User: The target is a predicted nucleotidyltransferase from Gracilibacillus, possibly just one domain of it, and the binder is a nanobody.

Target sequence: MRMEKLYNQIQNIAKHYFEIEKIVLFGSRAHNDHEDRSDIDLAVIAPKLTETNWFLFTEEIENLETLLKFDLIRWEHAPKELCFEIDKCNETIYLRQRDRN

Starting nanobody: EVQLQASGGGLVQAGGSLRLSCAASGSFPRINSMAWYRQSPGKERELVAKSVYGVPFYADSVKGRFTISNDAAKNTVDLQMNSLKPEDTAVYYCNAQVDVLVGGRVVEEDVWGQGTQVTVSS

Predicted complex (target, then binder):
């Protein structure tokens, strides 16, 4: 329950950046084998995001009021082995909605 | 809902090339990844290549010979297969992983296409 509020805050920040397509949680928290103080490992899928907006986004996330440390990975720049490991076990915490229905 | 149609298979001599294409159709899908699998007689289906948000991954047996690529305008993923060997003979299947909303949560679902036969003669 504590983490739900933090994830909602992350989602609200992400909504301001239309180039961000998806954010997934990976690492120990995605495997449910984390400790309470474990880092929050996030991978951000945003192929059209500029370097400037990446910096601004990461600053907003890192300024959230929490004692937990964020490890933010930009999908498009991550090593391929890491991307493959993330793909095997992750949880989607933000998905940019497209027009449907 | 989302349907996949694979094409481009056929008969080719060893050392030759083929290009497989997989097209997604249906209501506006959110596609996370598209992949090619293959199945030889008597064996389980195995991953050949996968593209996850544009990042390619290849089985060791095809690295350097096969290239996966996307065409977002056509909602297609292609597999360029070069330097084909008789052991590449198999039925090739495309797969897509798509996000759907179930009760407000995001769930990934697998969608499979029909197979296309690739036969590499020695």
């Amino acid at each position: 329950m504590r983490m739900e509020k933090l994830y909602n805050q992350i989602q609200n920040i992400a909504k301001h950046y239309f180039e961000i397509e998806k954010i997934v949680l990976f690492g120990s928290r995605a495997h449910n084998d984390h400790e309470d103080r474990s880092d929050i490992d996030l991978a951000v899928i945003a192929p059209k995001l500029t370097e400037t907006n990446w910096f601004l986004f990461t600053e907003e996330i890192e300024n959230l009021e929490t004692l937990l440390k964020f490890d933010l990975i930009r999908w498009e720049h991550a090593p391929k082995e890491l991307c493959f490991e993330i793909d095997k076990c992750n949880e989607t915490i933000y998905l940019r909605q497209r027009d449907r229905n | 809902e989302v349907q996949l149609q694979a094409s481009g298979g056929g008969l080719v001599q060893a050392g030759g090339s083929l290009r497989l294409s997989c097209a997604a159709s249906g209501s506006f899908p959110r596609i996370n990844s598209m992949a090619w699998y293959r199945q030889s007689p008597g064996k389980e289906r195995e991953l050949v290549a996968k593209s996850v948000y544009g990042v390619p991954f290849y089985a060791d047996s095809v690295k350097g010979r096969f290239t996966i690529s996307n065409d977002a305008a056509k909602n297609t993923v292609d597999l360029q297969m070069n330097s084909l060997k008789p052991e590449d003979t198999a039925v090739y299947y495309c797969n897509a992983q798509v996000d759907v909303l179930v009760g407000g949560r995001v769930v990934e679902e697998d969608v499979w296409g029909q197979g296309t036969q690739v036969t590499v003669s020695s």

What does the binding site look like?

Model: It spans a helical stretch of the target carrying K80, C83, F84 and D87, the loop residue W75, and strands bearing E21, K22, V24, I45, T92 and L95. Numbering is sequential along each chain, not by an antibody scheme. However plausible they seem, all structures and binding effects here are computed, not measured.

User: What does V55I do in the nanobody's CDR2?

Model: It is predicted to destabilize the complex. V55 rests against target W75, K80 and C83, while the isoleucine variant has no reliable pose. The extra carbon may crowd this spot.

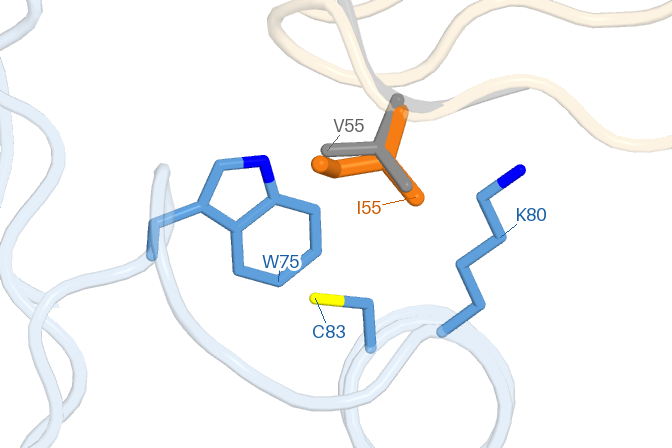
V55I beside target W75, K80 and C83, with the old side chain gray, the new one orange and target residues blue. In every panel, a dashed line is a polar contact in that particular model; the description keeps to bonds found in a majority of the models.

User: What about F57A, in the same loop?

Model: Predicted affinity falls sharply. F57 lies against target F84, and with alanine the model cannot place the nanobody confidently. A methyl group probably cannot replace the nonpolar surface of a ring.

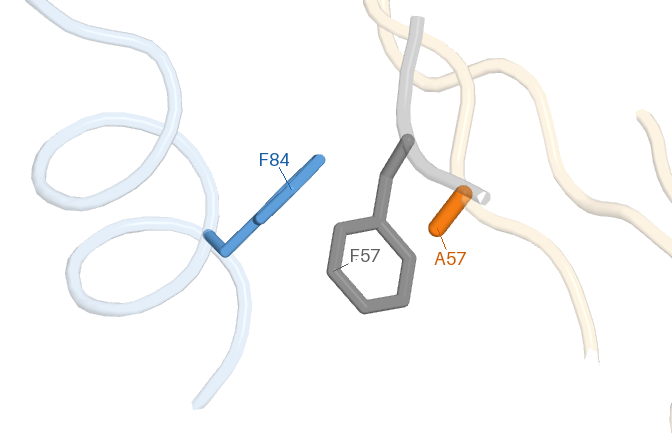
F57A with target F84.

User: How does R30T in CDR1 fare together with D99M in CDR3?

Model: This variant is expected to be a much weaker binder, with no dependable pose. R30 hydrogen-bonds to the backbone of target E21 and R96, D99 forms a salt bridge with target K22, and both touch target L95. Methionine offers the lysine no good polar partner, but either mutation could be responsible.

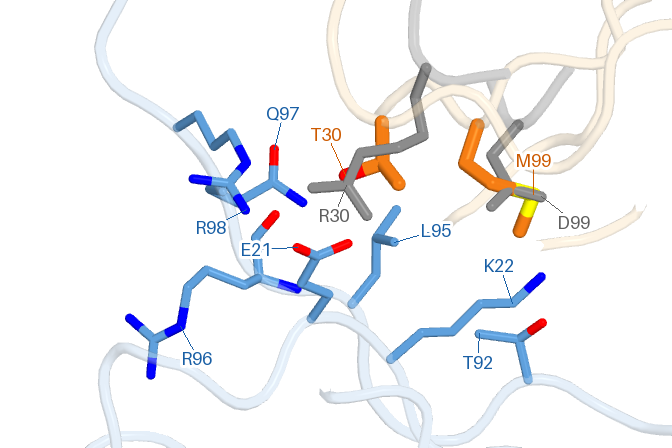
R30T and D99M near target E21, K22, L95 and R98.

User: And Y53F with F57I, both in CDR2?

Model: The pair is predicted to destabilize the complex greatly. Y53 hydrogen-bonds to target K22 and nestles against it, I45 and W75. Phenylalanine lacks the hydroxyl, while isoleucine removes the ring facing target F84. The resulting pose is uncertain, and the two effects cannot be separated.

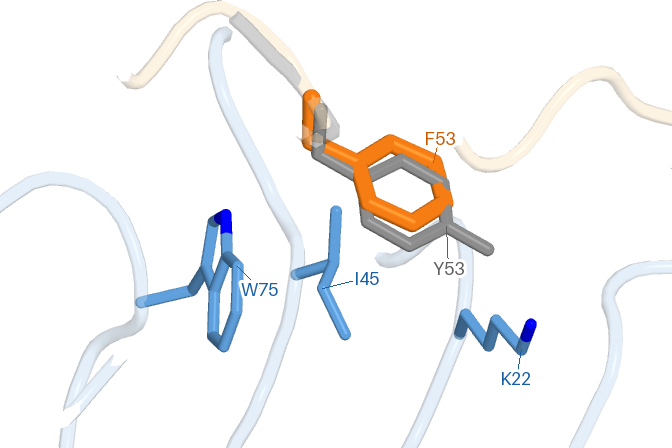
Y53F with target K22, I45 and W75.

User: What happens with R30N alone?

Model: Predicted affinity is essentially unchanged. Asparagine keeps the contact with target L95 and gives up the backbone hydrogen bonds, but it also takes a positive charge away from target R98. Those effects may cancel. The starting nanobody remains the working design.

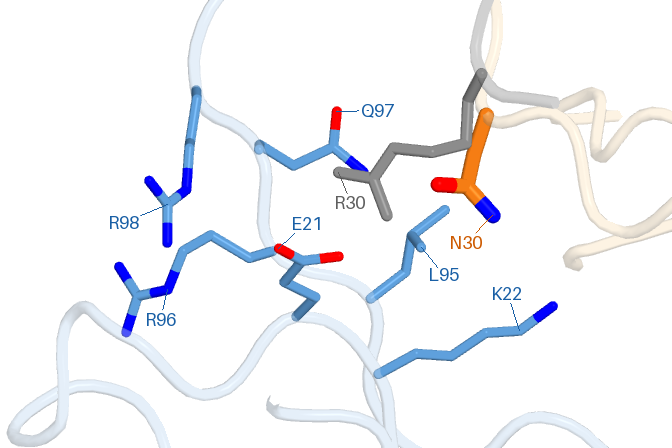
R30N near target E21, L95, R96 and R98.

User: What does K50H do in CDR2?

Model: The variant is predicted to bind far more weakly. K50 makes a salt bridge with target D87, and the histidine version finds no convincing pose. Histidine is shorter and mostly uncharged at neutral pH, so it likely cannot maintain that pairing.

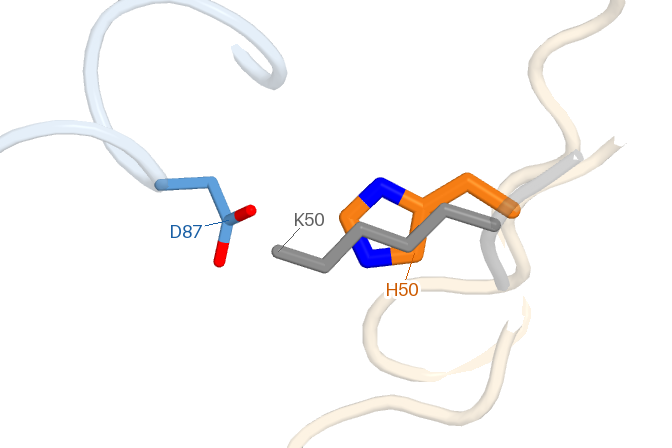
K50H with target D87.

User: How about V52S plus F57R in that loop?

Model: Predicted affinity drops steeply, and the binding geometry becomes uncertain. V52 touches target W75 and D87 and hydrogen-bonds to W75 through its backbone. Serine reduces its nonpolar bulk, while arginine puts a charge where a ring met target F84. Either could be costly.

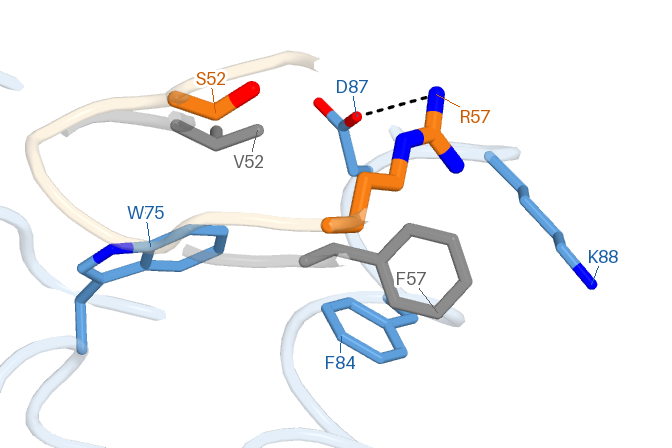
V52S and F57R near target W75, F84, D87 and K88.

User: What does V55T do?

Model: It is predicted to stabilize the complex and enters the working design. Threonine gives up valine's contacts with target K80 and C83, but stays against W75 and adds a hydrogen bond to it. Given the isoleucine result, the position seems to suit a valine-sized side chain with a hydroxyl. Elsewhere, nanobody R30 loses its hydrogen bond to the target's R96 backbone.

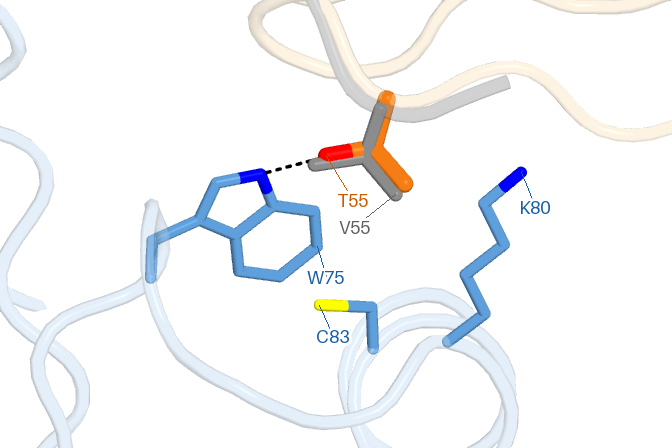
V55T with target W75, K80 and C83.

User: On that background, what about R30I with D99Y?

Model: This is expected to be a far weaker binder, and it lacks a trustworthy pose. In the working design R30 forms a salt bridge with target E21, and D99 forms one with target K22. Both charges are removed, and tyrosine adds considerable bulk, so no single cause can be assigned.

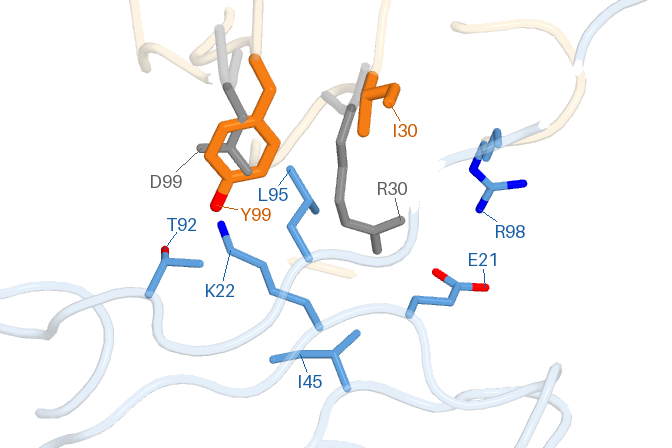
R30I and D99Y laid onto the earlier design's pose, near target E21, K22 and L95.

User: What is the effect of Y53W?

Model: Predicted affinity holds about level, so tyrosine stays. Tryptophan loses the hydrogen bond to target K22 but still lies against K22, I45 and W75. It also reaches target V24 and makes a backbone hydrogen bond to W75, which plausibly makes up for the loss.

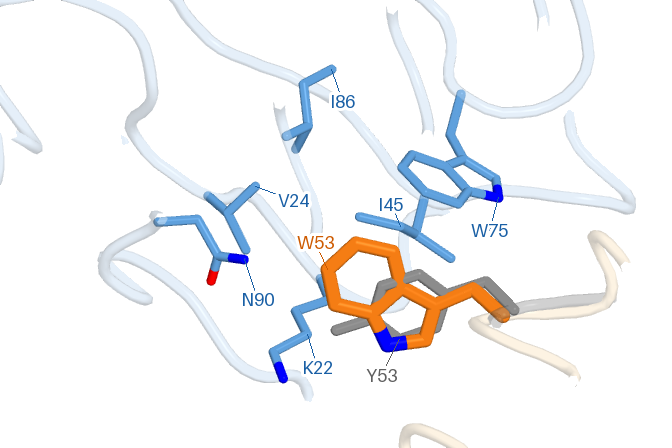
Y53W among target K22, V24, I45 and W75.

User: And F57D?

Model: It is predicted to destabilize the complex severely. F57 now rests on target C83 and F84, whereas aspartate leaves the nanobody without a credible placement. A short, charged side chain is probably a poor match for this nonpolar patch.

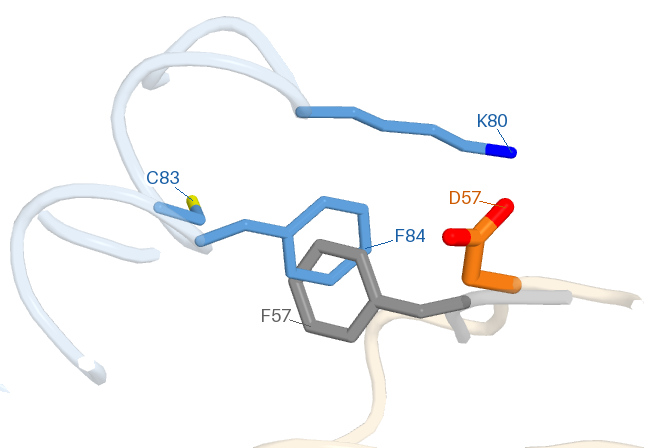
F57D with target K80, C83 and F84.

User: How does R30M fare?

Model: The variant is predicted to bind more tightly and becomes the working design. Methionine gives up the salt bridge with target E21, lies against K22 and L95, and brings no positive charge near R98. Asparagine also removed that charge without a gain, albeit on an earlier background, so the flexible nonpolar chain probably contributes.

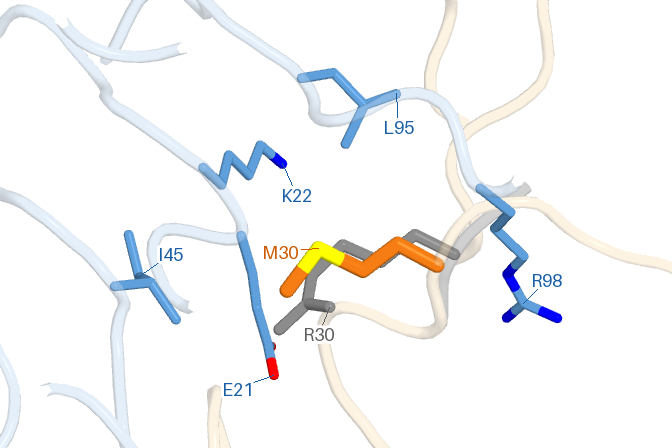
R30M near target E21, K22, L95 and R98.

User: What about P29N in CDR1 together with D99S?

Model: Predicted affinity rises, and both mutations are carried forward. P29 had a backbone hydrogen bond to target R98, while N29 only grazes target L95. S99 replaces the salt bridge to target K22 with a hydrogen bond and still touches L95.

Elsewhere in CDR3, E108 gains a salt bridge with target K22, and L101 settles against target L95 and Q97. The benefit may come from these new contacts, though neither mutation can be credited alone.

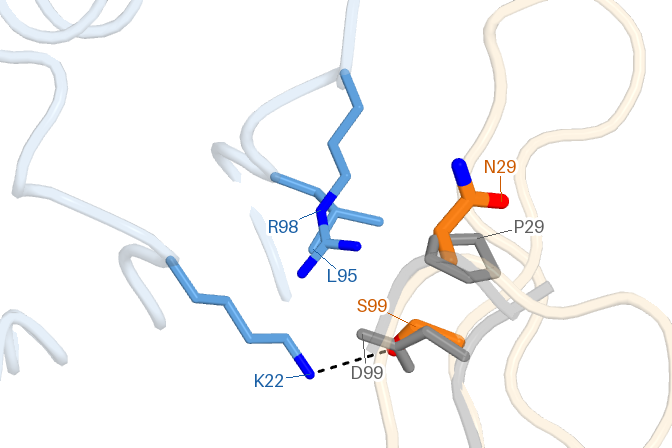
P29N and D99S near target K22, L95 and R98.

User: What does Y53W do in this working design?

Model: Predicted affinity again barely moves, and tyrosine is retained. Tryptophan trades the hydrogen bond to target K22 for contact with V24 and a backbone hydrogen bond to W75. Nanobody P56 also gains a backbone hydrogen bond to target K80, but more contacts need not mean a better interface.

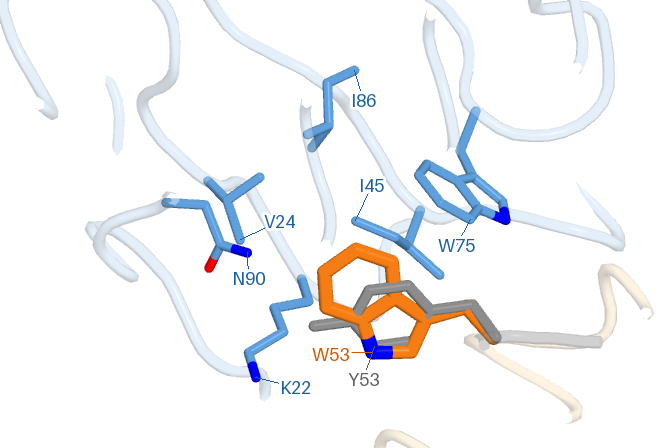
Y53W with target K22, V24, I45 and W75.

User: How about Y53I combined with E108Q in CDR3?

Model: The variant is predicted to bind much more weakly, with no well-defined pose. Y53 hydrogen-bonds to target K22, while E108 makes a salt bridge with it and a hydrogen bond to target T92. Isoleucine removes the ring and hydroxyl, and glutamine removes the charge. Weakening two partners of one lysine may explain the result, but their shares are unknown.

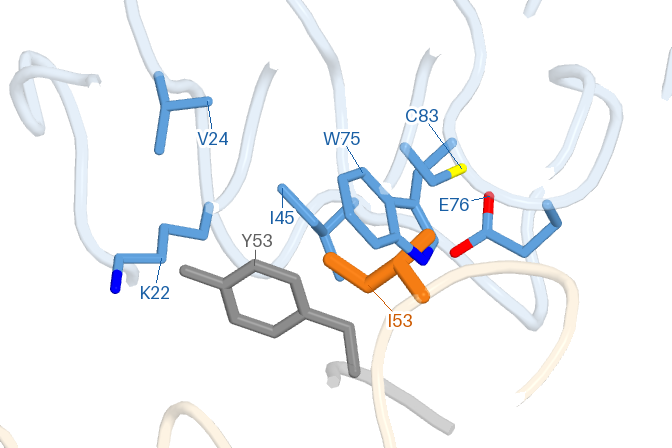
Y53I laid onto the earlier design's pose, near target K22, V24, I45 and W75.

User: And N29S with S99K?

Model: Together they are predicted to destabilize the complex strongly, leaving its arrangement uncertain. N29 only brushes target L95, whereas S99 hydrogen-bonds to target K22. A long, positive side chain beside that lysine is the likelier problem, although the pairing does not prove it.

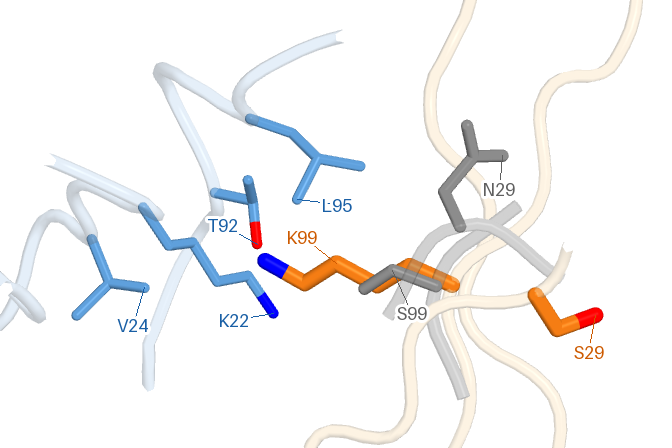
N29S and S99K laid onto the earlier design's pose, near target K22, T92 and L95.

User: Which design comes out best overall?

Model: The one carrying P29N, R30M, V55T and D99S. It is expected to be a much stronger binder than the start, and its interface is modelled with confidence.

Final nanobody: EVQLQASGGGLVQAGGSLRLSCAASGSFNMINSMAWYRQSPGKERELVAKSVYGTPFYADSVKGRFTISNDAAKNTVDLQMNSLKPEDTAVYYCNAQVSVLVGGRVVEEDVWGQGTQVTVSS

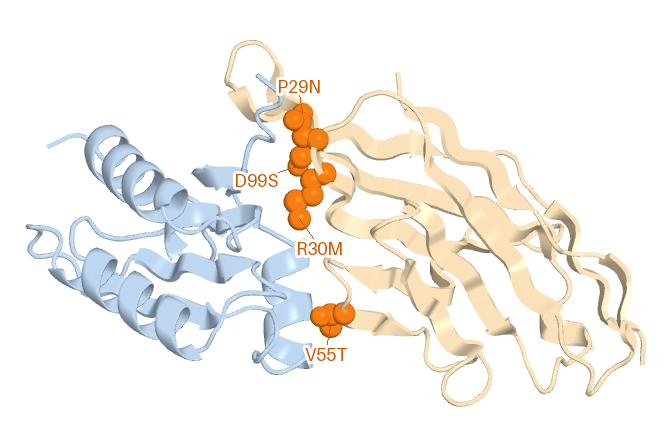
The whole final complex, with the target pale blue, the nanobody pale orange and side chains that differ from the start as orange spheres.

User: So what does this target want from a binder?

Model: On the helical side, the predictions favor phenylalanine at nanobody position 57 against target K80, C83 and F84, and lysine at 50 to pair with target D87. Around target W75, they favor a compact, hydrogen-bonding threonine at 55 and a large aromatic at 53, either tyrosine or tryptophan. V52 also contacts W75, though it is never changed alone.

On the strands, the best model surrounds target K22 with polar partners from the nanobody: N32, Y53, S99 and the acidic E108. Target L95 is covered by nonpolar L101, V106 and M30, with methionine preferred over arginine at 30.

The predictions argue against alanine or aspartate at 57, histidine at 50 and isoleucine at 55. Bulky or positive side chains at 99, and losing the ring at 53 along with the charge at 108, also look unfavorable, but that evidence comes only from paired mutations.